# Mutating an antibody Fv against a MoaD/ThiS family protein

The target was a MoaD/ThiS family protein from Pseudomonadota, possibly one domain of a longer chain. Members of this family are small, ubiquitin-like sulfur carriers.

Target sequence: MNDATATDNNVTISIRLFGAFRQFGDDSTVTVTLPGNAQVRDVREALKAHYAGDDNALALLKASAFATDQAVLDDDDSLPEGEPLSILPPVCGG

Starting Fv, heavy chain (HC) and light chain (LC): VH: EVQLQQSGAEVVRSGASVKLSCTASGFDIFDASTHWVKQRPEKGLEWIGWIDLLGDTVYVPKFQGKATMTADTSSNTAYLQLSSLTSEDTAVYYCNAVYWEGSRAIDYWGQGTLVTVSA VL: DIVMTQSQKFMSTSVGDRVSITCKASQNILFFVAWYQQKPGQSPKLMIYSATRRATGVPDRFTGSGSGTDFTLTISNMQSEDLADYFCQQSYDEILTFGAGTKLELK

The predicted pose of the binder on its target:
Amino acid sequence: MNDATATDNNVTISIRLFGAFRQFGDDSTVTVTLPGNAQVRDVREALKAHYAGDDNALALLKASAFATDQAVLDDDDSLPEGEPLSILPPVCGG
Amino acid sequence: EVQLQQSGAEVVRSGASVKLSCTASGFDIFDASTHWVKQRPEKGLEWIGWIDLLGDTVYVPKFQGKATMTADTSSNTAYLQLSSLTSEDTAVYYCNAVYWEGSRAIDYWGQGTLVTVSA
Amino acid sequence: DIVMTQSQKFMSTSVGDRVSITCKASQNILFFVAWYQQKPGQSPKLMIYSATRRATGVPDRFTGSGSGTDFTLTISNMQSEDLADYFCQQSYDEILTFGAGTKLELK
């Protein structure tokens, strides 16, 4: 929930953690708040801020991709509506 | 240009150990996860495990205790050590480096190292 | 372990044919499938990742399809250089597994 000075177009995005990322979150998800028109690159930047000071998490984030249950996403893709967003570390064999 | 160069063929006695190397050029081995794959003659591909860019490892259970994966940043080299060798370990061993560049999977393979275990 | 089944061990084909190689997973693995090509004496080469995406430099006659448990690699207008072994691999689980392979041969 945004404060009274923010626009009402901000959304809370829950990211499911796969593989090595699970060691950095207790509930297998991480939550960030972004503008409603945010792109996947904005999620990556928000996660950089979330993991600030954790060089291991930042290195892993750099080598990782974002996906829905249907497809891997490009950084300039819009965020999915009504379906989960996941981060995939580089253990997917290709 | 990007390359994974593996060490040369090995002929070793049963019961011995061998350490195989996989040296990256054109990229930093610690920017990727390194996978090791076994292929016996006239057989399919068998995944051994990976060592990630943090140095953490995952092994297929049958290879725990048999295989040990390590990596060295100073030489930009990943290693696979195989212990207590038997004839079933005779195979070609590949290293395979993987990372994401945006939504694109980047995938490099070494040329393979033949290990022959003699009685 | 997740078992990846390639039911056809060998397929005979001709240049110009449309060839479909199948792979079935023992459980739902979403789209976490890669296809590798291996020619005799060579390392495997990534052809398709994420079930449907072509790796860099792979000709567009190679297409991947499927999701869940059933996956297909299709080669339209098969060429002589496409004769090889083809392996699927799942990356859904932390323990990755390959299919047993399908060898594509000239008729």
């Amino acid at each position: 929930m945004n404060d009274a000075t923010a626009t009402d177009n901000n959304v809370t995005i829950s990211i499911r953690l796969f593989g090595a990322f699970r060691q950095f979150g207790d509930d297998s998800t991480v939550t960030v708040t972004l503008p409603g028109n945010a792109q996947v690159r904005d999620v990556r930047e928000a996660l950089k801020a979330h993991y600030a000071g954790d060089d291991n998490a930042l290195a892993l984030l750099k080598a990782s991709a974002f996906a829905t249950d249907q497809a891997v996403l490009d950084d300039d893709d819009s965020l999915p509506e009504g379906e989960p967003l996941s981060i995939l570390p580089p253990v997917c064999g290709g | 240009e990007v390359q994974l160069q593996q060490s040369g063929a090995e002929v070793v006695r049963s019961g011995a150990s061998v350490k195989l190397s996989c040296t990256a050029s054109g990229f930093d081995i610690f920017d990727a996860s390194t996978h090791w794959v076994k292929q016996r003659p006239e057989k399919g591909l068998e995944w051994i495990g990976w060592i990630d860019l943090l140095g953490d490892t995952v092994y297929v259970p049958k290879f725990q205790g048999k295989a040990t994966m390590t990596a060295d940043t100073s030489s930009n080299t990943a290693y696979l050590q195989l212990s207590s060798l038997t004839s079933e370990d005779t195979a070609v061993y590949y290293c395979n480096a993987v990372y994401w560049e945006g939504s694109r999977a980047i995938d490099y393979w070494g040329q393979g190292t033949l290990v022959t275990v003699s009685a | 372990d997740i078992v990846m089944t390639q039911s056809q061990k060998f397929m005979s084909t001709s240049v110009g044919d449309r060839v479909s190689i199948t792979c079935k997973a023992s459980q739902n693995i979403l789209f976490f499938v890669a296809w590798y090509q291996q020619k005799p004496g060579q390392s495997p080469k990534l052809m398709i990742y994420s079930a449907t995406r072509r790796a860099t430099g792979v000709p567009d006659r190679f297409t991947g399809s499927g999701s869940g448990t059933d996956f297909t690699l299709t080669i339209s207008n098969m060429q002589s250089e496409d004769l090889a072994d083809y392996f699927c691999q799942q990356s859904y689980d932390e323990i990755l597994t390959f299919g047993a392979g399908t060898k594509l041969e000239l008729k």

The site combined the target's C-terminal tail, P89 to G94, with the helical surface around L60 and the stretch from S64 to D74. Binder residues are marked HC or LC and numbered sequentially along each chain, without an antibody scheme. Unmarked residues belong to the target.

None of these binders was made or assayed, so every structure and outcome is a prediction. Each design was built on and compared with the working design, the best one up to that point.

## Around P90 and the helices

The first design combined S to P at HC position 33 with S to F at LC position 50. HC S33 had rested on P90 and hydrogen-bonded to its backbone, while LC S50 had grazed V72 and G94. The calculation strongly disfavored the pair, and no reliable binding mode emerged. Proline cannot donate that hydrogen bond and phenylalanine needs much more room, so either could have been responsible.

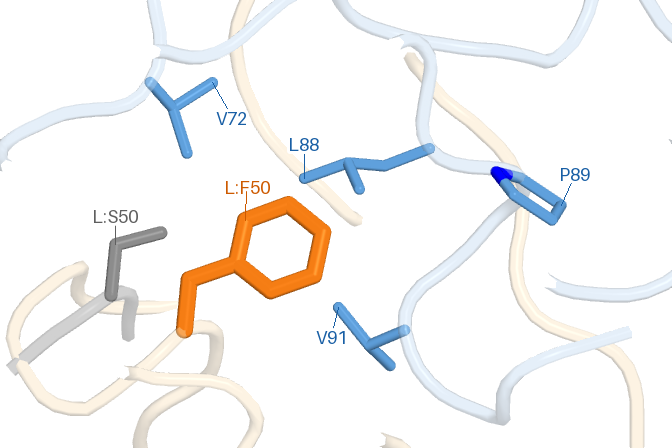
S to F at LC position 50 near V72, L88, P89 and V91, with the old side chain gray, the new one orange and target residues blue. Each close-up shows one of several predicted models, with close polar atoms joined by dashes; some don't hold up in repeat predictions, and the text doesn't count them.

Next came L to F at HC position 54, V to Y at HC 98, S to M at HC 103 and S to Y at LC 50. HC L54 had touched N56, HC S103 had lain against V72 and hydrogen-bonded to D74, and the other two had skimmed the tail. Computed binding fell steeply. The model could not place the Fv with confidence, perhaps because every replacement added bulk.

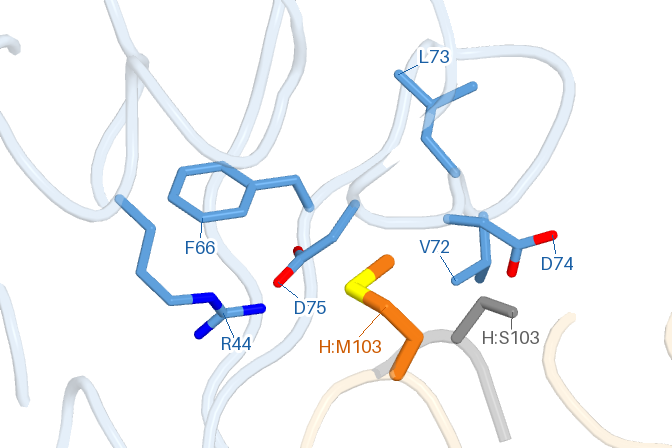
S to M at HC position 103, with R44, V72, L73 and D74.

D to E at HC position 31, which had brushed A63, was paired with S to G at HC 33, the P90 contact. The score was essentially level, and the starting Fv remained the working design. The longer HC E31 reached K62 for a salt bridge, while HC G33 lost hold of P90. Gain and loss may have cancelled, or both may have mattered little.

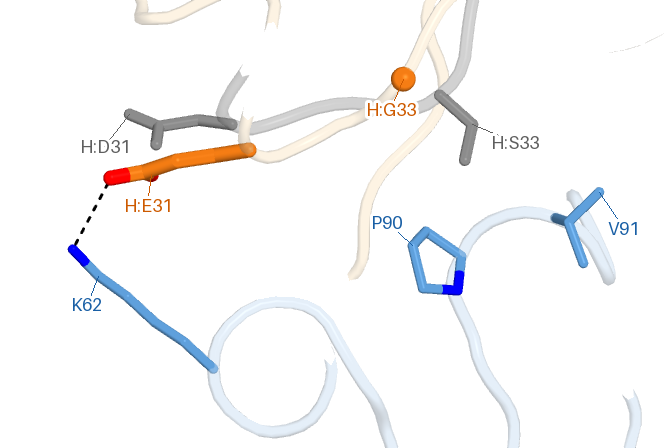
D to E at HC position 31 and S to G at HC 33, with K62, P90 and V91.

Another design carried L to Y at HC position 53 and W to I at HC 100. HC L53 had sat against A59 and L60. HC W100 had covered S64, A65, V72 and P90, with a backbone hydrogen bond to A63. These mutations were predicted to destabilize the complex severely, and the pose was uncertain. Isoleucine probably could not replace the broad indole surface, though the tyrosine may also have crowded the helix.

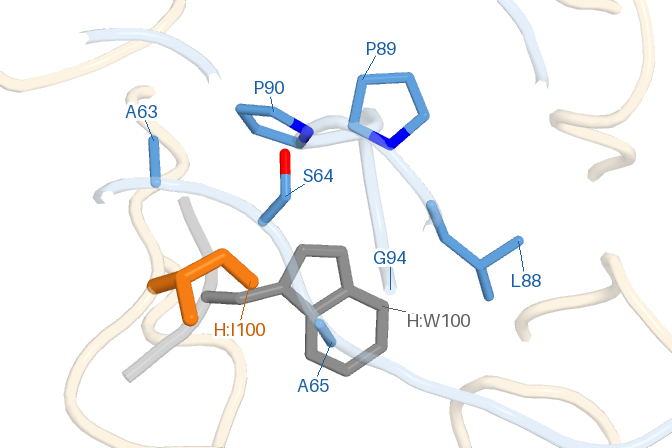
W to I at HC position 100, with A63, S64, A65 and P90.

## The tail and the D69 to V72 loop

The following mutations were D to E at HC position 52, Y to R at HC 99, D to N at HC 107 and Y to L at LC 49. Of the old residues, only LC Y49 had made firm contact, with G94. Computed binding hardly moved, and none was kept. HC E52 reached L60 and HC H35 hydrogen-bonded to the P90 backbone, but the G94 contact went, as did HC L53's contact with L60. This looked like an even trade.

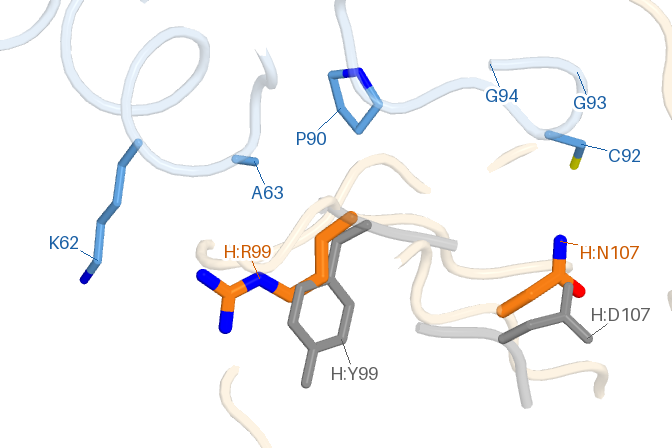
Y to R at HC position 99 and D to N at HC 107, with A63, P90 and C92.

H to F at HC position 35, a V91 contact, came with L to A at LC 30, a D69 contact. The calculation had no real preference, so the working design stood. HC F35 touched both V91 and C92, LC A30 let go of D69, and HC W100 swapped its hydrogen bond to A63 for one to the L88 backbone. The tail apparently tolerated a more hydrophobic neighbor.

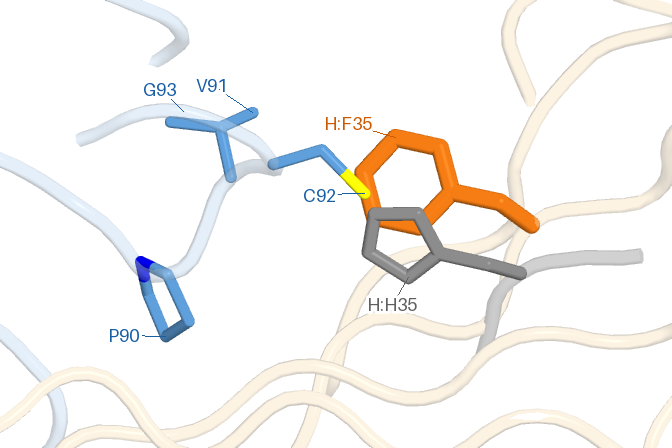
H to F at HC position 35, with P90, V91 and C92.

S to Y at HC position 103, the partner of D74, was tried with F to V at LC 31, whose ring had lain along D69, Q70, A71 and V72. This design was inferior by the score and had no dependable pose. Valine was likely too short to span the loop, and tyrosine may have been too large beside D74.

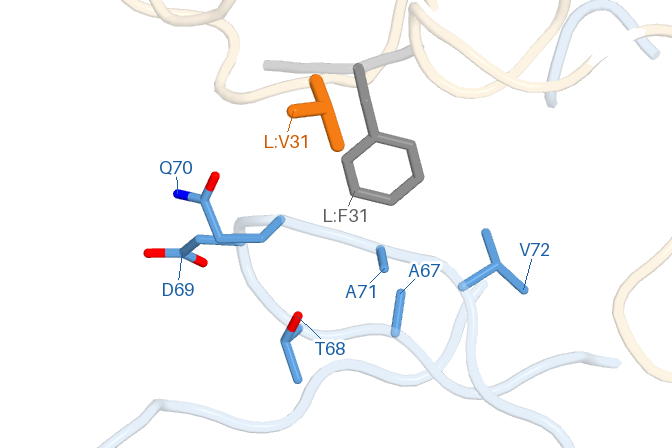
F to V at LC position 31, with the target's A67 to V72.

Then came L to S at HC position 54, G to Y at HC 102, F to E at LC 31 and S to D at LC 91. The old residues had touched N56, A65 (lightly), the D69 loop and C92, respectively. Computed binding dropped sharply, with no trustworthy pose. Bringing carboxylates toward the acidic D69 loop and the largely nonpolar tail was one plausible cause.

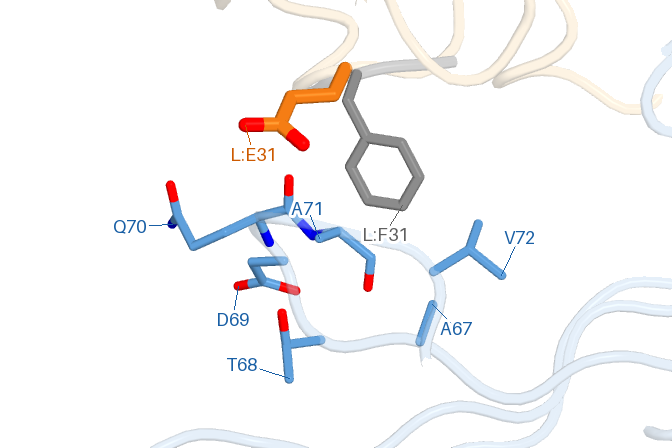
F to E at LC position 31, laid onto the earlier design's pose, with the target's A67 to V72.

## The CDR3 loops and the edge at Q23

V to T at HC position 98 accompanied D to T at LC 93. The valine had grazed P90, G93 and G94, and the aspartate had made no lasting contact. The calculation favored this pair, which became the working design. HC T98 still only brushed the tail, LC T93 stayed clear of the target, and HC W100 shifted its contact from P90 to L88. The contacts offered no clear explanation.

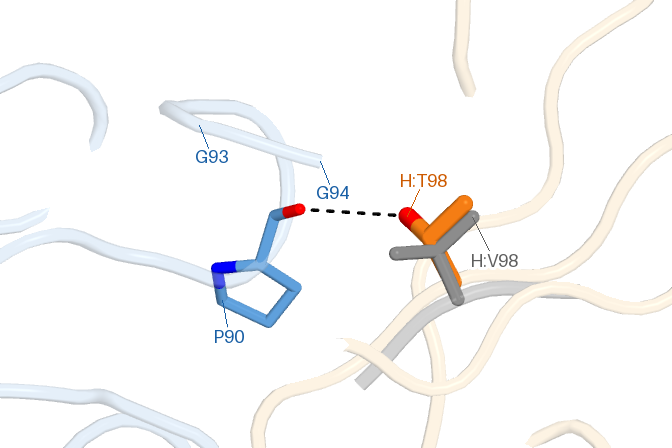
V to T at HC position 98, with P90, G93 and G94.

D to N at HC position 56 and Y to F at LC 92 altered residues in light contact with Q23 and C92, respectively. Predicted stability was about unchanged, and the pair was set aside. Both new side chains remained marginal at the interface, with HC N56 also brushing A20.

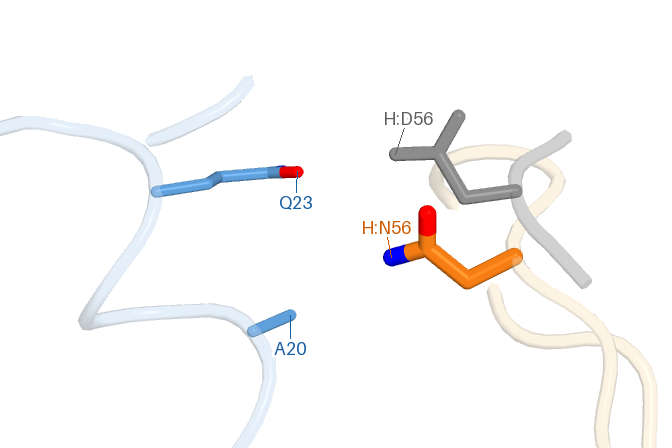
D to N at HC position 56, with A20 and Q23.

Those two mutations returned alongside L to R at LC position 30, which had touched D69, and L to Y at LC 96, which had grazed V91. Computed binding went up, and all four were carried forward. LC R30 formed a salt bridge with D69 and a hydrogen bond to its backbone, despite the like charge of R16 nearby. LC Y96 lay against V91 and hydrogen-bonded to its backbone, and HC N56 bonded to Q23. Since the first pair had been neutral, the gain probably required LC R30, LC Y96 or both.

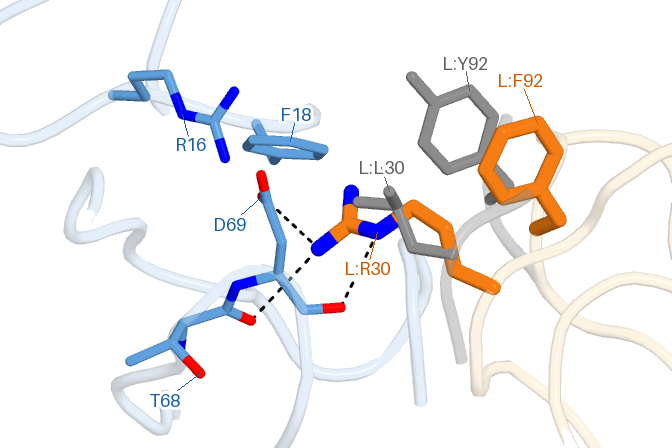
L to R at LC position 30 and Y to F at LC 92, with R16, F18, T68 and D69.

## The surface from A63 to D74

The next design had D to Y at HC position 31, L to I at HC 54, W to L at HC 100 and F to H at LC 31. HC D31 had grazed K62 and A63, HC L54 had touched F24 and N56, and the two aromatics had covered much of the stretch from A63 to V72. It was far inferior by the score and could not be placed reliably. Shrinking one broad hydrophobic contact while making the other polar was the likeliest cause.

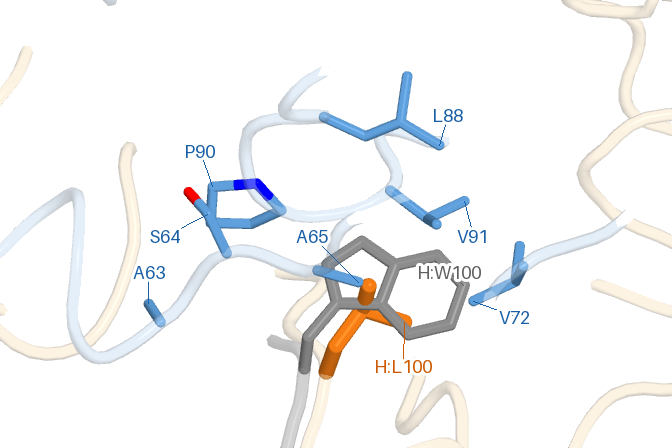
W to L at HC position 100, with A63, S64, A65 and V72.

N to A at HC position 56 was combined with R to K at LC 53. The asparagine had hydrogen-bonded to Q23, while the arginine had made a salt bridge with D74 and a hydrogen bond to the V72 backbone. A large destabilization was predicted. All those bonds vanished, with LC K53 merely brushing V72, and HC W50 lost V91. The combined losses may account for the drop, but neither mutation was tested alone.

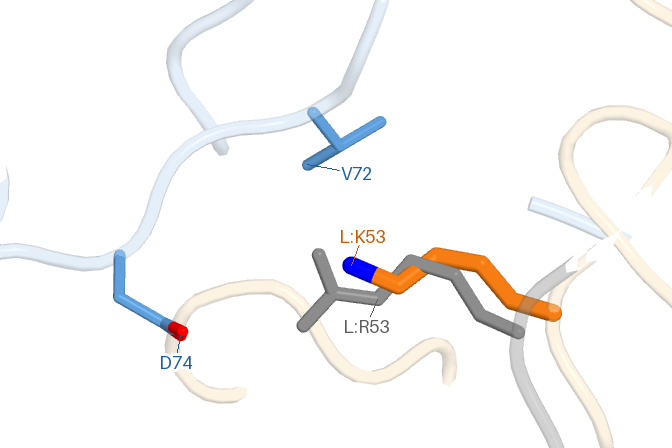
R to K at LC position 53, with V72 and D74.

F to L at LC position 31, on the D69 loop, went with S to P at LC 50, which had just reached V72. The calculation disfavored them heavily and gave no credible pose. Leucine kept the hydrophobicity but lacked the flat ring, and proline may have distorted LC CDR2.

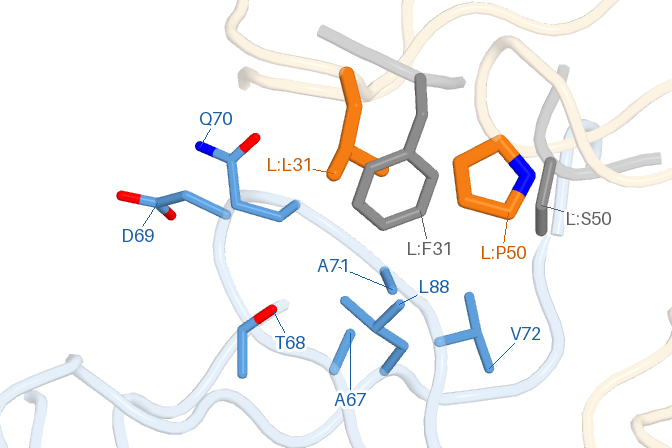
F to L at LC position 31 and S to P at LC 50, with the target's A67 to V72 and L88.

## The tail and its flanks

S to A at HC position 33 was paired with V to G at HC 58. By now the serine only grazed P90 and V91, and the valine had no regular contact. The result was superior by the score and became the working design. The new residues touched no more than the old, although HC L53 gained P90 and LC Y96 stopped resting on V91. Any benefit was presumably indirect.

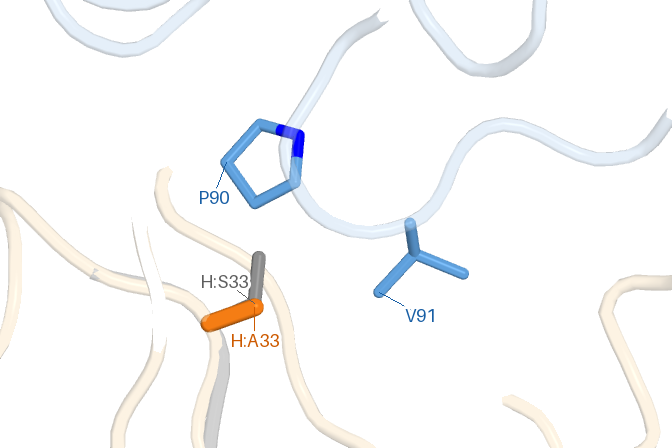
S to A at HC position 33, with P90 and V91.

G to L at HC position 55, A to L at HC 105 and A to S at LC 55, all without stable target contacts, joined F to W at LC 92. That phenylalanine had come to rest on G94, with a backbone hydrogen bond to it. The set was predicted to stabilize the complex and was adopted. LC W92 kept those interactions and added F18 and C92, while LC R30 lost its packing and backbone bond with D69. The larger ring was the likeliest contributor, since the other three still did not engage the target.

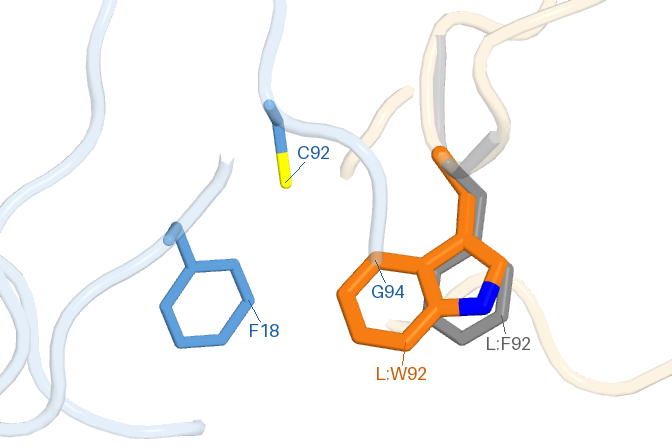
F to W at LC position 92, with F18, C92 and G94.

A to P at HC position 33, lightly touching P90 and V91, was tried with F to V at LC 31, which had spanned D69 to V72. Computed binding went down a long way. The pose shifted: HC P33 met P90, but LC V31 held only Q70, HC W50 lost V91 and LC R53 lost its salt bridge. Poor loop coverage fitted the other LC 31 variants, though proline at HC 33 had also appeared in an earlier disfavored design.

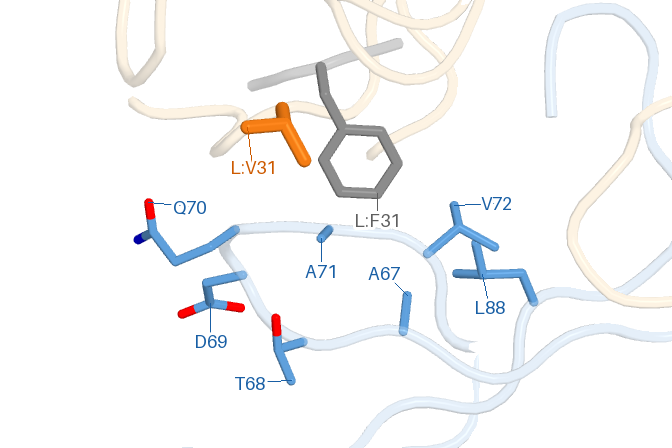
F to V at LC position 31, with the target's A67 to V72 and L88.

L to I at HC position 53 came with R to N at LC 53, E to Y at LC 94 and Y to F at LC 96. The old residues had, respectively, touched A59 and L60, paired with D74, grazed V91 and G93, and hydrogen-bonded to the P90 backbone. The score stayed about even, and the working design was retained. The L60 contact and both polar links disappeared, but LC F96 lay against V91, and LC Y94 touched G19, V91 and G93 and hydrogen-bonded to R22. These gains may have offset the losses, and the D74 salt bridge was evidently not indispensable.

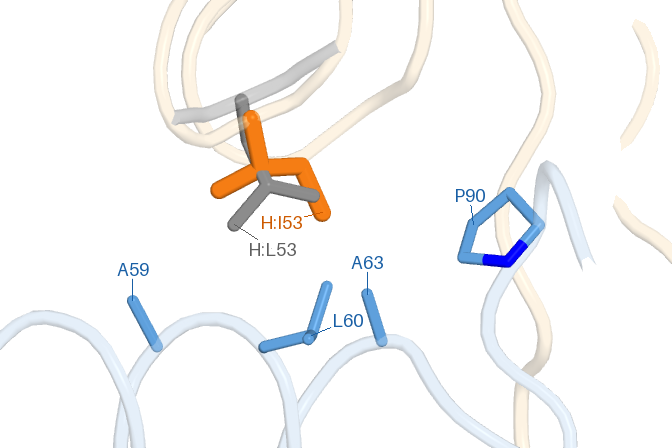
L to I at HC position 53, with A59, L60, A63 and P90.

## What the target wanted from a binder

The best design overall was the one that introduced LC W92. It was far superior to the start by the score, with a confidently predicted interface. It carried HC A33, L55, N56, G58, T98 and L105, and LC R30, S55, W92, T93 and Y96.

Final sequence: VH: EVQLQQSGAEVVRSGASVKLSCTASGFDIFDAATHWVKQRPEKGLEWIGWIDLLLNTGYVPKFQGKATMTADTSSNTAYLQLSSLTSEDTAVYYCNATYWEGSRLIDYWGQGTLVTVSA VL: DIVMTQSQKFMSTSVGDRVSITCKASQNIRFFVAWYQQKPGQSPKLMIYSATRRSTGVPDRFTGSGSGTDFTLTISNMQSEDLADYFCQQSWTEIYTFGAGTKLELK

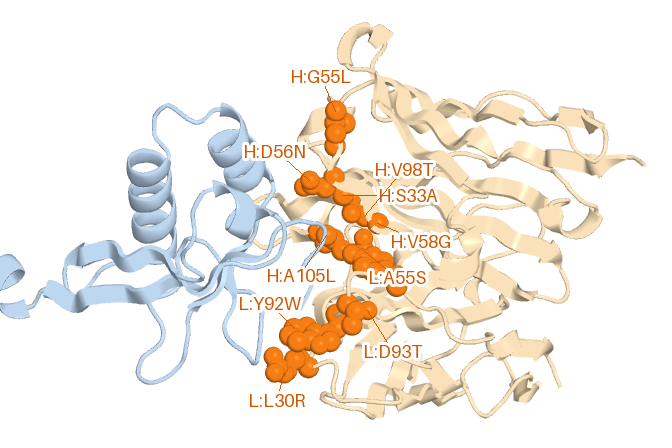
The whole final complex, with the target pale blue, the binder pale orange and side chains that differ from the start as orange spheres.

The predictions favored broad aromatic surfaces: HC W100 over A63 to A65 and V72, LC F31 along D69 to V72, and LC W92 against F18, C92 and G94. HC W50 and LC F32 enclosed V91, C92 and L88, while leucines at HC 53 and 54 covered the helices. Polar links completed the interface, from HC N56 to Q23, HC S103 and LC R53 to D74, and LC Y96 to the tail backbone, although those last two LC residues could be exchanged when other contacts were added.

The calculation disfavored every design that replaced HC W100, LC F31 or HC L54, enlarged HC S103, put proline at HC 33, or put a ring or proline at LC 50. Those mutations always came with others, so the individual blame remained uncertain. Overall, the predictions favored keeping the large aromatics, with small side chains at HC 33, HC 103 and LC 50.